Replacements in a minibinder against a Rhodobacterales general stress protein

The target was the general stress protein FMN-binding split barrel domain-containing protein from Rhodobacterales.

Target sequence: MADVDQLNSNPESALYDALNDTRTGMLGLKGSEQHMQPMTHFADQDAGKIRFVTARDTDLAQALTVNLTVKQAARFTVVSKGQDFHACIDGTLEQVVDPQTLKDLWSPVLGAWFDGGPEDPDVVLLEFTPTEAAMWASTGNPLRFGYEIAKANMNDDAKPDLGSHVVHTFAPAKLAHSAA

Starting binder sequence: SNYANLSPRERRRADLEAELSELENQLDMQKTMPAELGKSSKKPNEGYYRRVKAELIADIAAVKAKLAAV

Here is the predicted structure of the unmutated complex.
């Protein structure tokens, strides 16, 4: 359930909490003729990354291999299962080689598609680094909904505090692990 | 949210809800992988794929039963 107060006061935690409560969204490269596609995501707030696992021969993975040394402008969108949180996240996307991360996020679901496991030569790990996000949250709490409506009805100038829209700019990644 | 401030019953519910959320996320991934890999030459191991789905469904039911008892 989305937390309107958290979104207003701590938008990064609100985003990553929402990402961890769902598993899929739509991912695409900006300026590409390809439409965005569904992608299962693996969010890591401590690293400031959203990761994806796909196959080497997909259109998305192939588009990234053309410019292995250049991060691509990308967009990732999610909707929570309860429909009370939405995000449109801008950032950069790159293919990375990180065997330990693949092992850490590996599951039987991925194993059904990749016989070689996390070391399968067909597996590709993508990392998305957020730079800006637009986020919308609304309350799913019936007590909060009733309270806000009652408050607004008792005070002509009061607006119900039922939802929030925040645009957040992420700080640049620290250089210790970004090889600057 | 401050997990340490929760009562034992509240902590048990929160832990089960987190487990349920993760299992449901895995089932969602299982449902979307064919579309994610659409034109790829990768095909799933069918027997294993069906077994993984059945195990996720069973695990979800078990966690839901534990939640009902909290």

Every structure here, and every verdict on whether binding rose, fell or held steady, was computed rather than measured.

1. The Glu22Asp mutant was built from the starting design, the first parent, and was predicted to bind neither more strongly nor more weakly. Glu22, in the binder's first helix, had formed a salt bridge with target Arg23, whereas the shorter aspartate made no lasting contact. The bridge apparently contributed little, and the parent was kept.

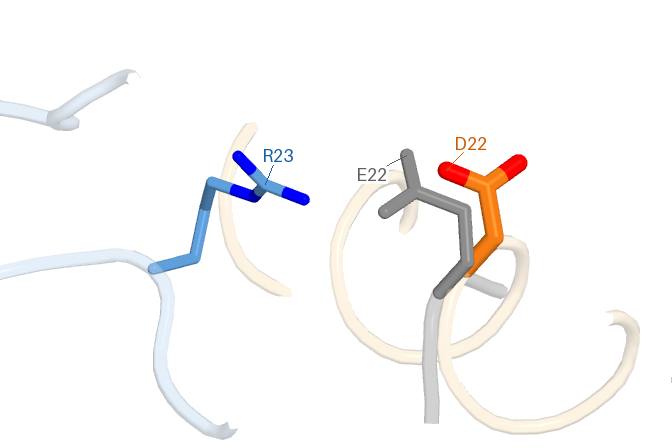
Glu22Asp beside target Arg23, with the old side chain in gray, the new one in orange and the target in blue. Only one of the repeated predictions is pictured each time, with dashes for its possible hydrogen bonds; the description keeps to bonds found in a majority of the models.

2. Thr32Met made the binder tighter than the parent, according to the prediction. In the first helix, threonine had rested against target Thr24 and hydrogen-bonded to target Thr40. Methionine kept only the Thr24 contact, while binder Glu36 lost its backbone hydrogen bond to target Gln37 and binder Leu37 left target Thr54. These losses did not explain the gain, but the mutant became the parent.

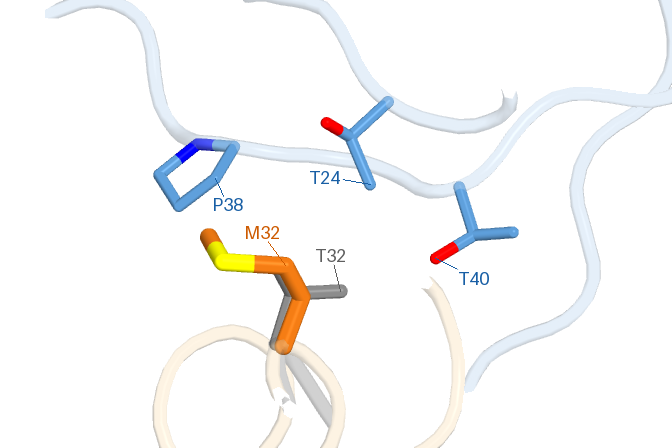
Thr32Met with target Thr24, Pro38 and Thr40.

3. Applied to the new parent, Pro44Met strongly disfavored predicted binding. Both residues lay against target Trp113 from the loop between the binder's helices, but binder Gln26 lost its hydrogen bond to target Ser107, and binder Tyr49 came away from the tryptophan. Proline restricts the backbone, so it may have held the loop in a shape that positioned both helices. It was retained.

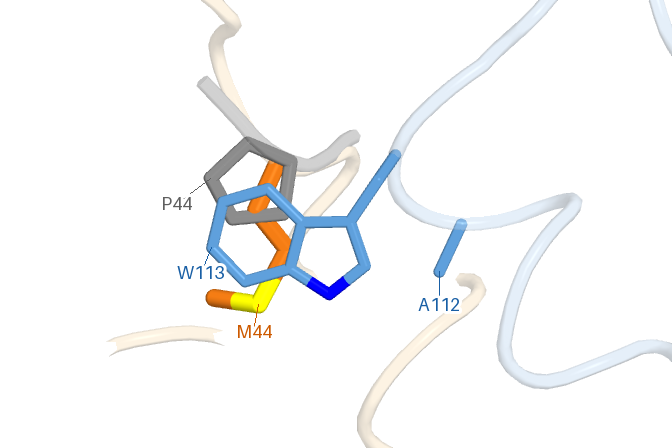
Pro44Met with target Ala112 and Trp113.

4. Against the target, Leu37Ser made for a far worse binder in the model. Leucine, late in the first helix, had spanned target Ala55 and Trp113; serine reached only the tryptophan. Binder Asn25 and Tyr48 also lost contacts with target Asn20 and Pro108, respectively. A small polar side chain probably left a hydrophobic space unfilled, and the parent stood.

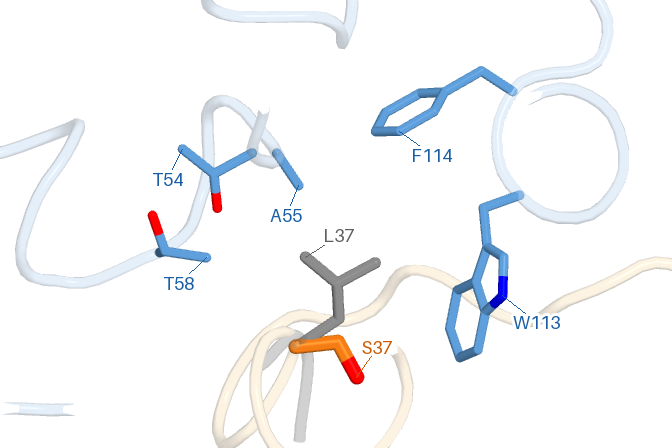
Leu37Ser among target Thr54, Ala55, Thr58, Trp113 and Phe114.

5. The computed outcome of Glu24Gln was no real change in binding. This first-helix position only grazed target Lys81 with either side chain, so its negative charge seemed dispensable. The replacement was not carried forward.

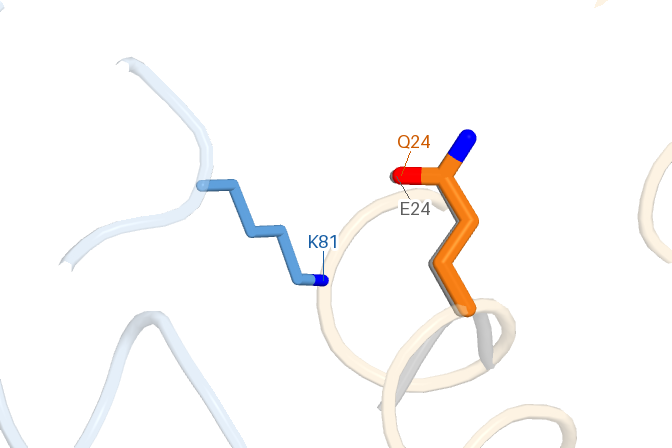
Glu24Gln near target Lys81.

6. The Pro44Ile mutant, built from the same parent, was predicted to be the weaker binder. Isoleucine kept the loop's contact with target Trp113 and added target Ala112. Yet, as with methionine, binder Gln26 parted from target Ser107 and binder Tyr49 from target Trp113. Extra hydrophobic contact apparently could not make up for proline's hold on the backbone, and proline stayed.

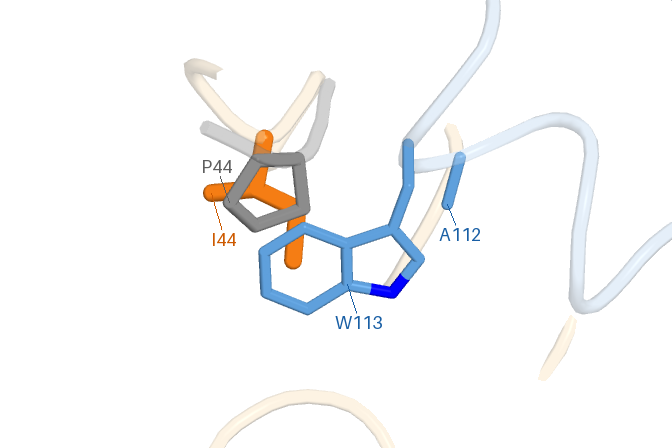
Pro44Ile with target Ala112 and Trp113.

7. Ser40Leu was expected to make the binder much looser than the parent. The loop serine had hydrogen-bonded to target Asp57. Leucine instead pressed against target Ala55, Asp57 and Thr58, while binder Leu37 lost its own contact with that alanine. Depriving a carboxylate of its hydrogen-bond partner was a plausible cost, and the mutant was set aside.

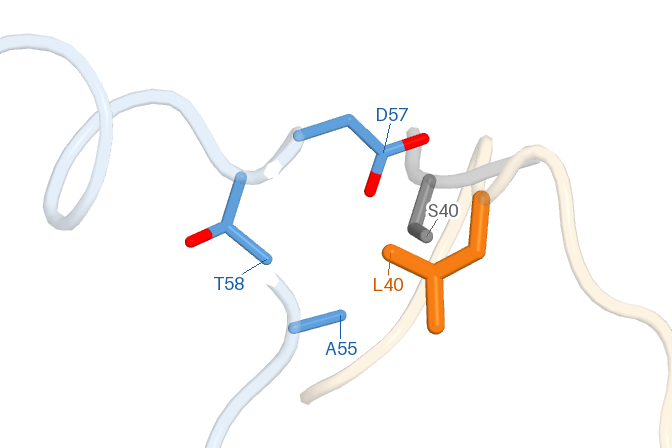
Ser40Leu with target Ala55, Asp57 and Thr58.

8. Applied to the parent, Glu22Ala/Gln30Leu/Tyr48Phe disfavored modelled binding. In the binder's first helix, Ala22 gave up a marginal contact with target Arg23, and Leu30 added target Trp113 to the existing contact with target Val109. In its second helix, Phe48 covered target Pro108, Gly111 and Ala112 just as tyrosine had. Binder Glu36 regained its bond to target Gln37, but binder Asn25 and Gln26 lost their hydrogen bonds to target Asn20 and Ser107. No single replacement could be blamed, and none was kept.

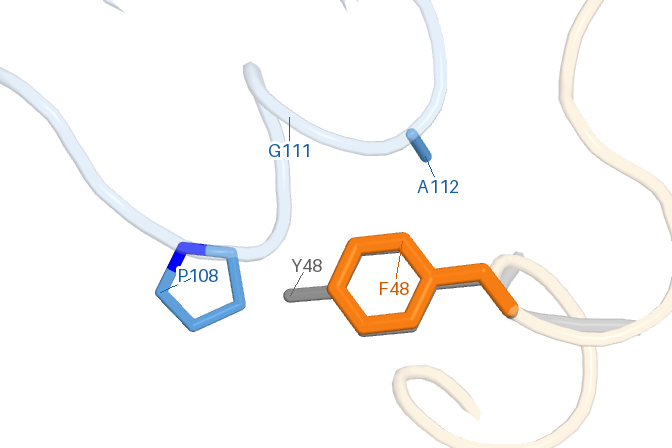
Tyr48Phe with target Pro108, Gly111 and Ala112.

9. Tyr48Lys made for a better binder in the prediction. Where the tyrosine had lain across target Pro108, Gly111 and Ala112, lysine touched only Ala112, and binder Tyr49 lost its contact with that same alanine. An aromatic ring may have fitted this surface poorly, although the contacts alone did not account for the gain. This mutant, which also carried Thr32Met, became the parent.

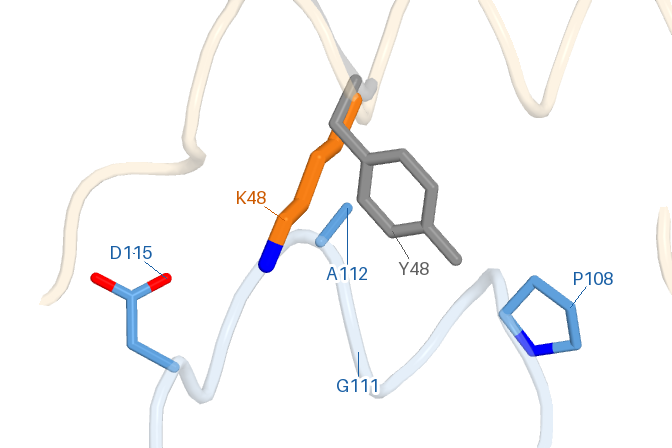
Tyr48Lys with target Pro108, Gly111, Ala112 and Asp115.

10. The predicted outcome of Glu22Tyr was essentially unchanged binding. The first helix traded its salt bridge with target Arg23 for a glancing contact with target Ser107. Binder Gln26 and Met29 picked up target Val109 and Leu110, respectively, while binder Asn25 lost its hydrogen bond to target Lys81. Again the bridge looked optional, and the parent remained.

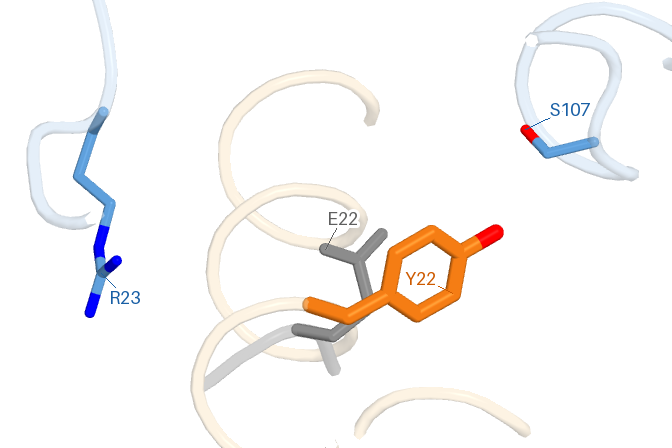
Glu22Tyr with target Arg23 and Ser107.

11. The Ser40Leu mutant was built again, now from the parent containing Lys48, and was computed to be the weaker binder. This time leucine found no stable partner, and target Asp57 lost hydrogen bonds from both binder Ser40 and the backbone of binder Ser41. Binder Leu37 gained target Phe114, binder Lys42 shifted its packing from target Asp122 to Trp113, and binder Met33 left target Leu110. Both leucine mutants lacked the serine's bond to the aspartate, making that the likeliest shared cause. Serine stayed.

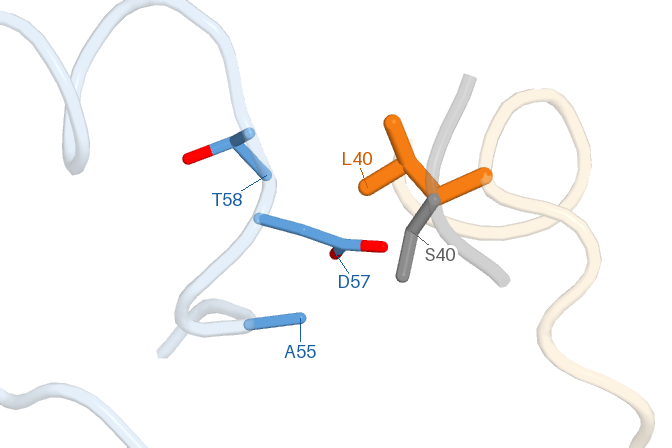
Ser40Leu beside target Ala55, Asp57 and Thr58.

12. Arg51Lys left the modelled binder neither tighter nor looser than the parent. Neither side chain engaged the target consistently from this second-helix position, and both were positively charged, so presumably little changed at the interface. The replacement was not adopted.

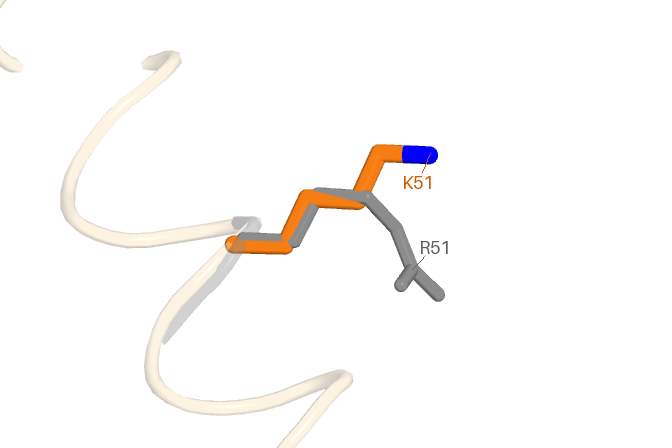
Arg51Lys, with no target residue near enough to be drawn.

13. Applied to the parent, Ser41Arg was predicted to be neutral for binding. The loop serine had hydrogen-bonded to target Asp57 through both side chain and backbone. Arginine kept the backbone bond without forming a salt bridge, and binder Met32 slipped off target Thr24. The hydroxyl thus seemed unnecessary at this position, and the parent was unchanged.

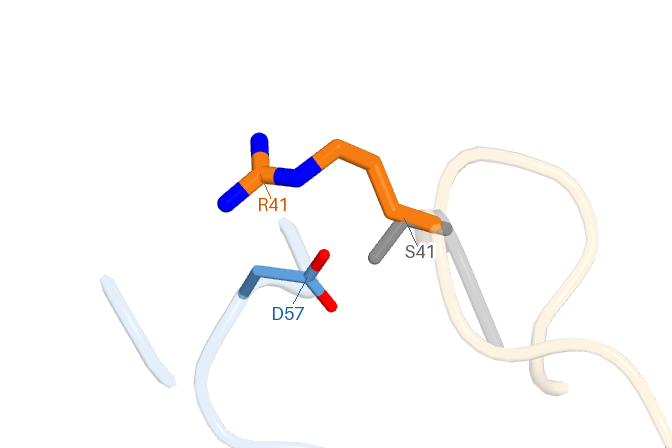
Ser41Arg with target Asp57.

14. Against the target, Glu36Gln/Lys39Gln/Lys43Arg made for a better binder by computation. In the binder's first helix, Glu36 had lain along target Pro38, Met39 and Thr40, hydrogen-bonding to that threonine's side chain and backbone. Glutamine kept the target Met39 contact and the bond to the Thr40 backbone, added one to the backbone of target Val53, and bonded through its own backbone to target Gln37. Unlike a carboxylate, an amide can donate hydrogen bonds as well as accept them, which may have suited these target strands. In the binder's loop, Gln39 merely brushed target Asp59, where lysine had formed a salt bridge, and position 43 remained peripheral. Binder Met32 gained target Met39 and Thr40, while binder Met33 lost target Leu110. No replacement could be credited alone, and all three passed into the parent.

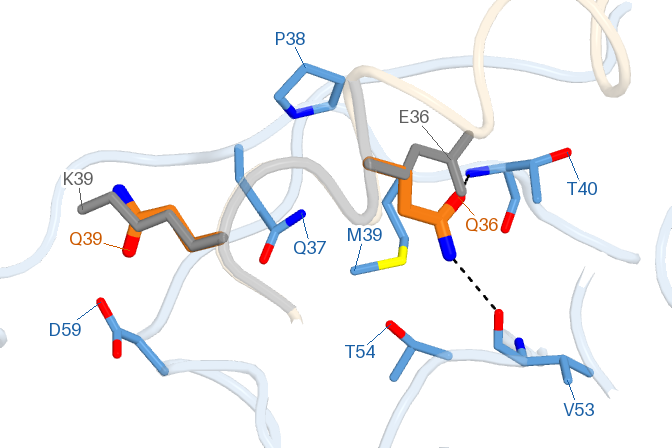
Glu36Gln/Lys39Gln with target Gln37, Pro38, Met39, Thr40, Val53, Thr54 and Asp59.

15. The modelled outcome of Lys48Ser was no appreciable change in binding. Serine touched target Ala112 from the second helix as lysine had, while binder Met33 recovered target Leu110 and binder Gln39 settled against target Asp59 with a hydrogen bond. The earlier gain at this position therefore perhaps owed more to removing the ring than to adding a charge. Lysine was kept.

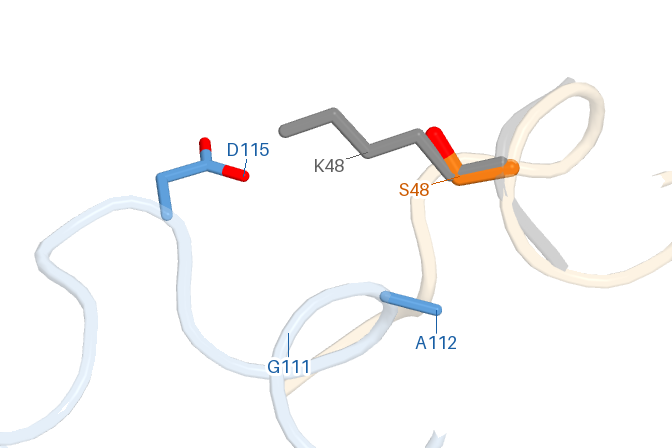
Lys48Ser with target Gly111, Ala112 and Asp115.

The best design overall was mutant 14, which carried Thr32Met/Glu36Gln/Lys39Gln/Lys43Arg/Tyr48Lys. It was predicted to bind far better than the starting design, and its interface was modelled with confidence.

Final binder sequence: SNYANLSPRERRRADLEAELSELENQLDMQKMMPAQLGQSSKRPNEGKYRRVKAELIADIAAVKAKLAAV

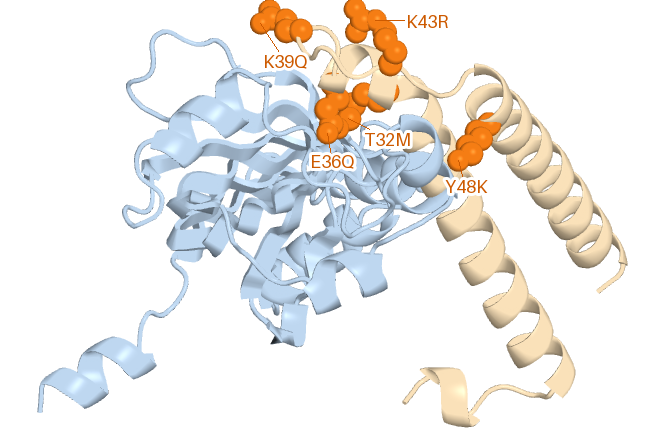
The whole final complex, with the target in pale blue, the binder in pale orange and the side chains that differ from the start as orange spheres.

Taken together, the predictions favored a binder that gathered Met33, Pro34, Leu37, Pro44 and Tyr49 around target Trp113, and Met29, Gln30 and Val52 around target Val109. Polar contacts flanked this patch, joining binder Asn25 and Asp28 to target Lys81, binder Gln26 to target Ser107, binder Ser40 and Ser41 to target Asp57, and binder Lys42 to target Asp122. Many of these positions were never varied, so their importance rested on the structures alone.

Along the target's strands, the predictions favored methionine at binder position 32 and, as part of a triple replacement, glutamine at 36. At binder position 48 they preferred a nonaromatic lysine or serine to tyrosine, while positions 22, 24, 41 and 51 tolerated the single replacements tried. The binder positions to protect were 37, which called for a large hydrophobic side chain, 40, for a small hydrogen-bond donor, and 44, for proline. The changes to avoid, on these predictions, were shrinking Leu37 to a polar residue, putting hydrophobic bulk at Ser40, and trading Pro44 for a larger residue with a freer backbone.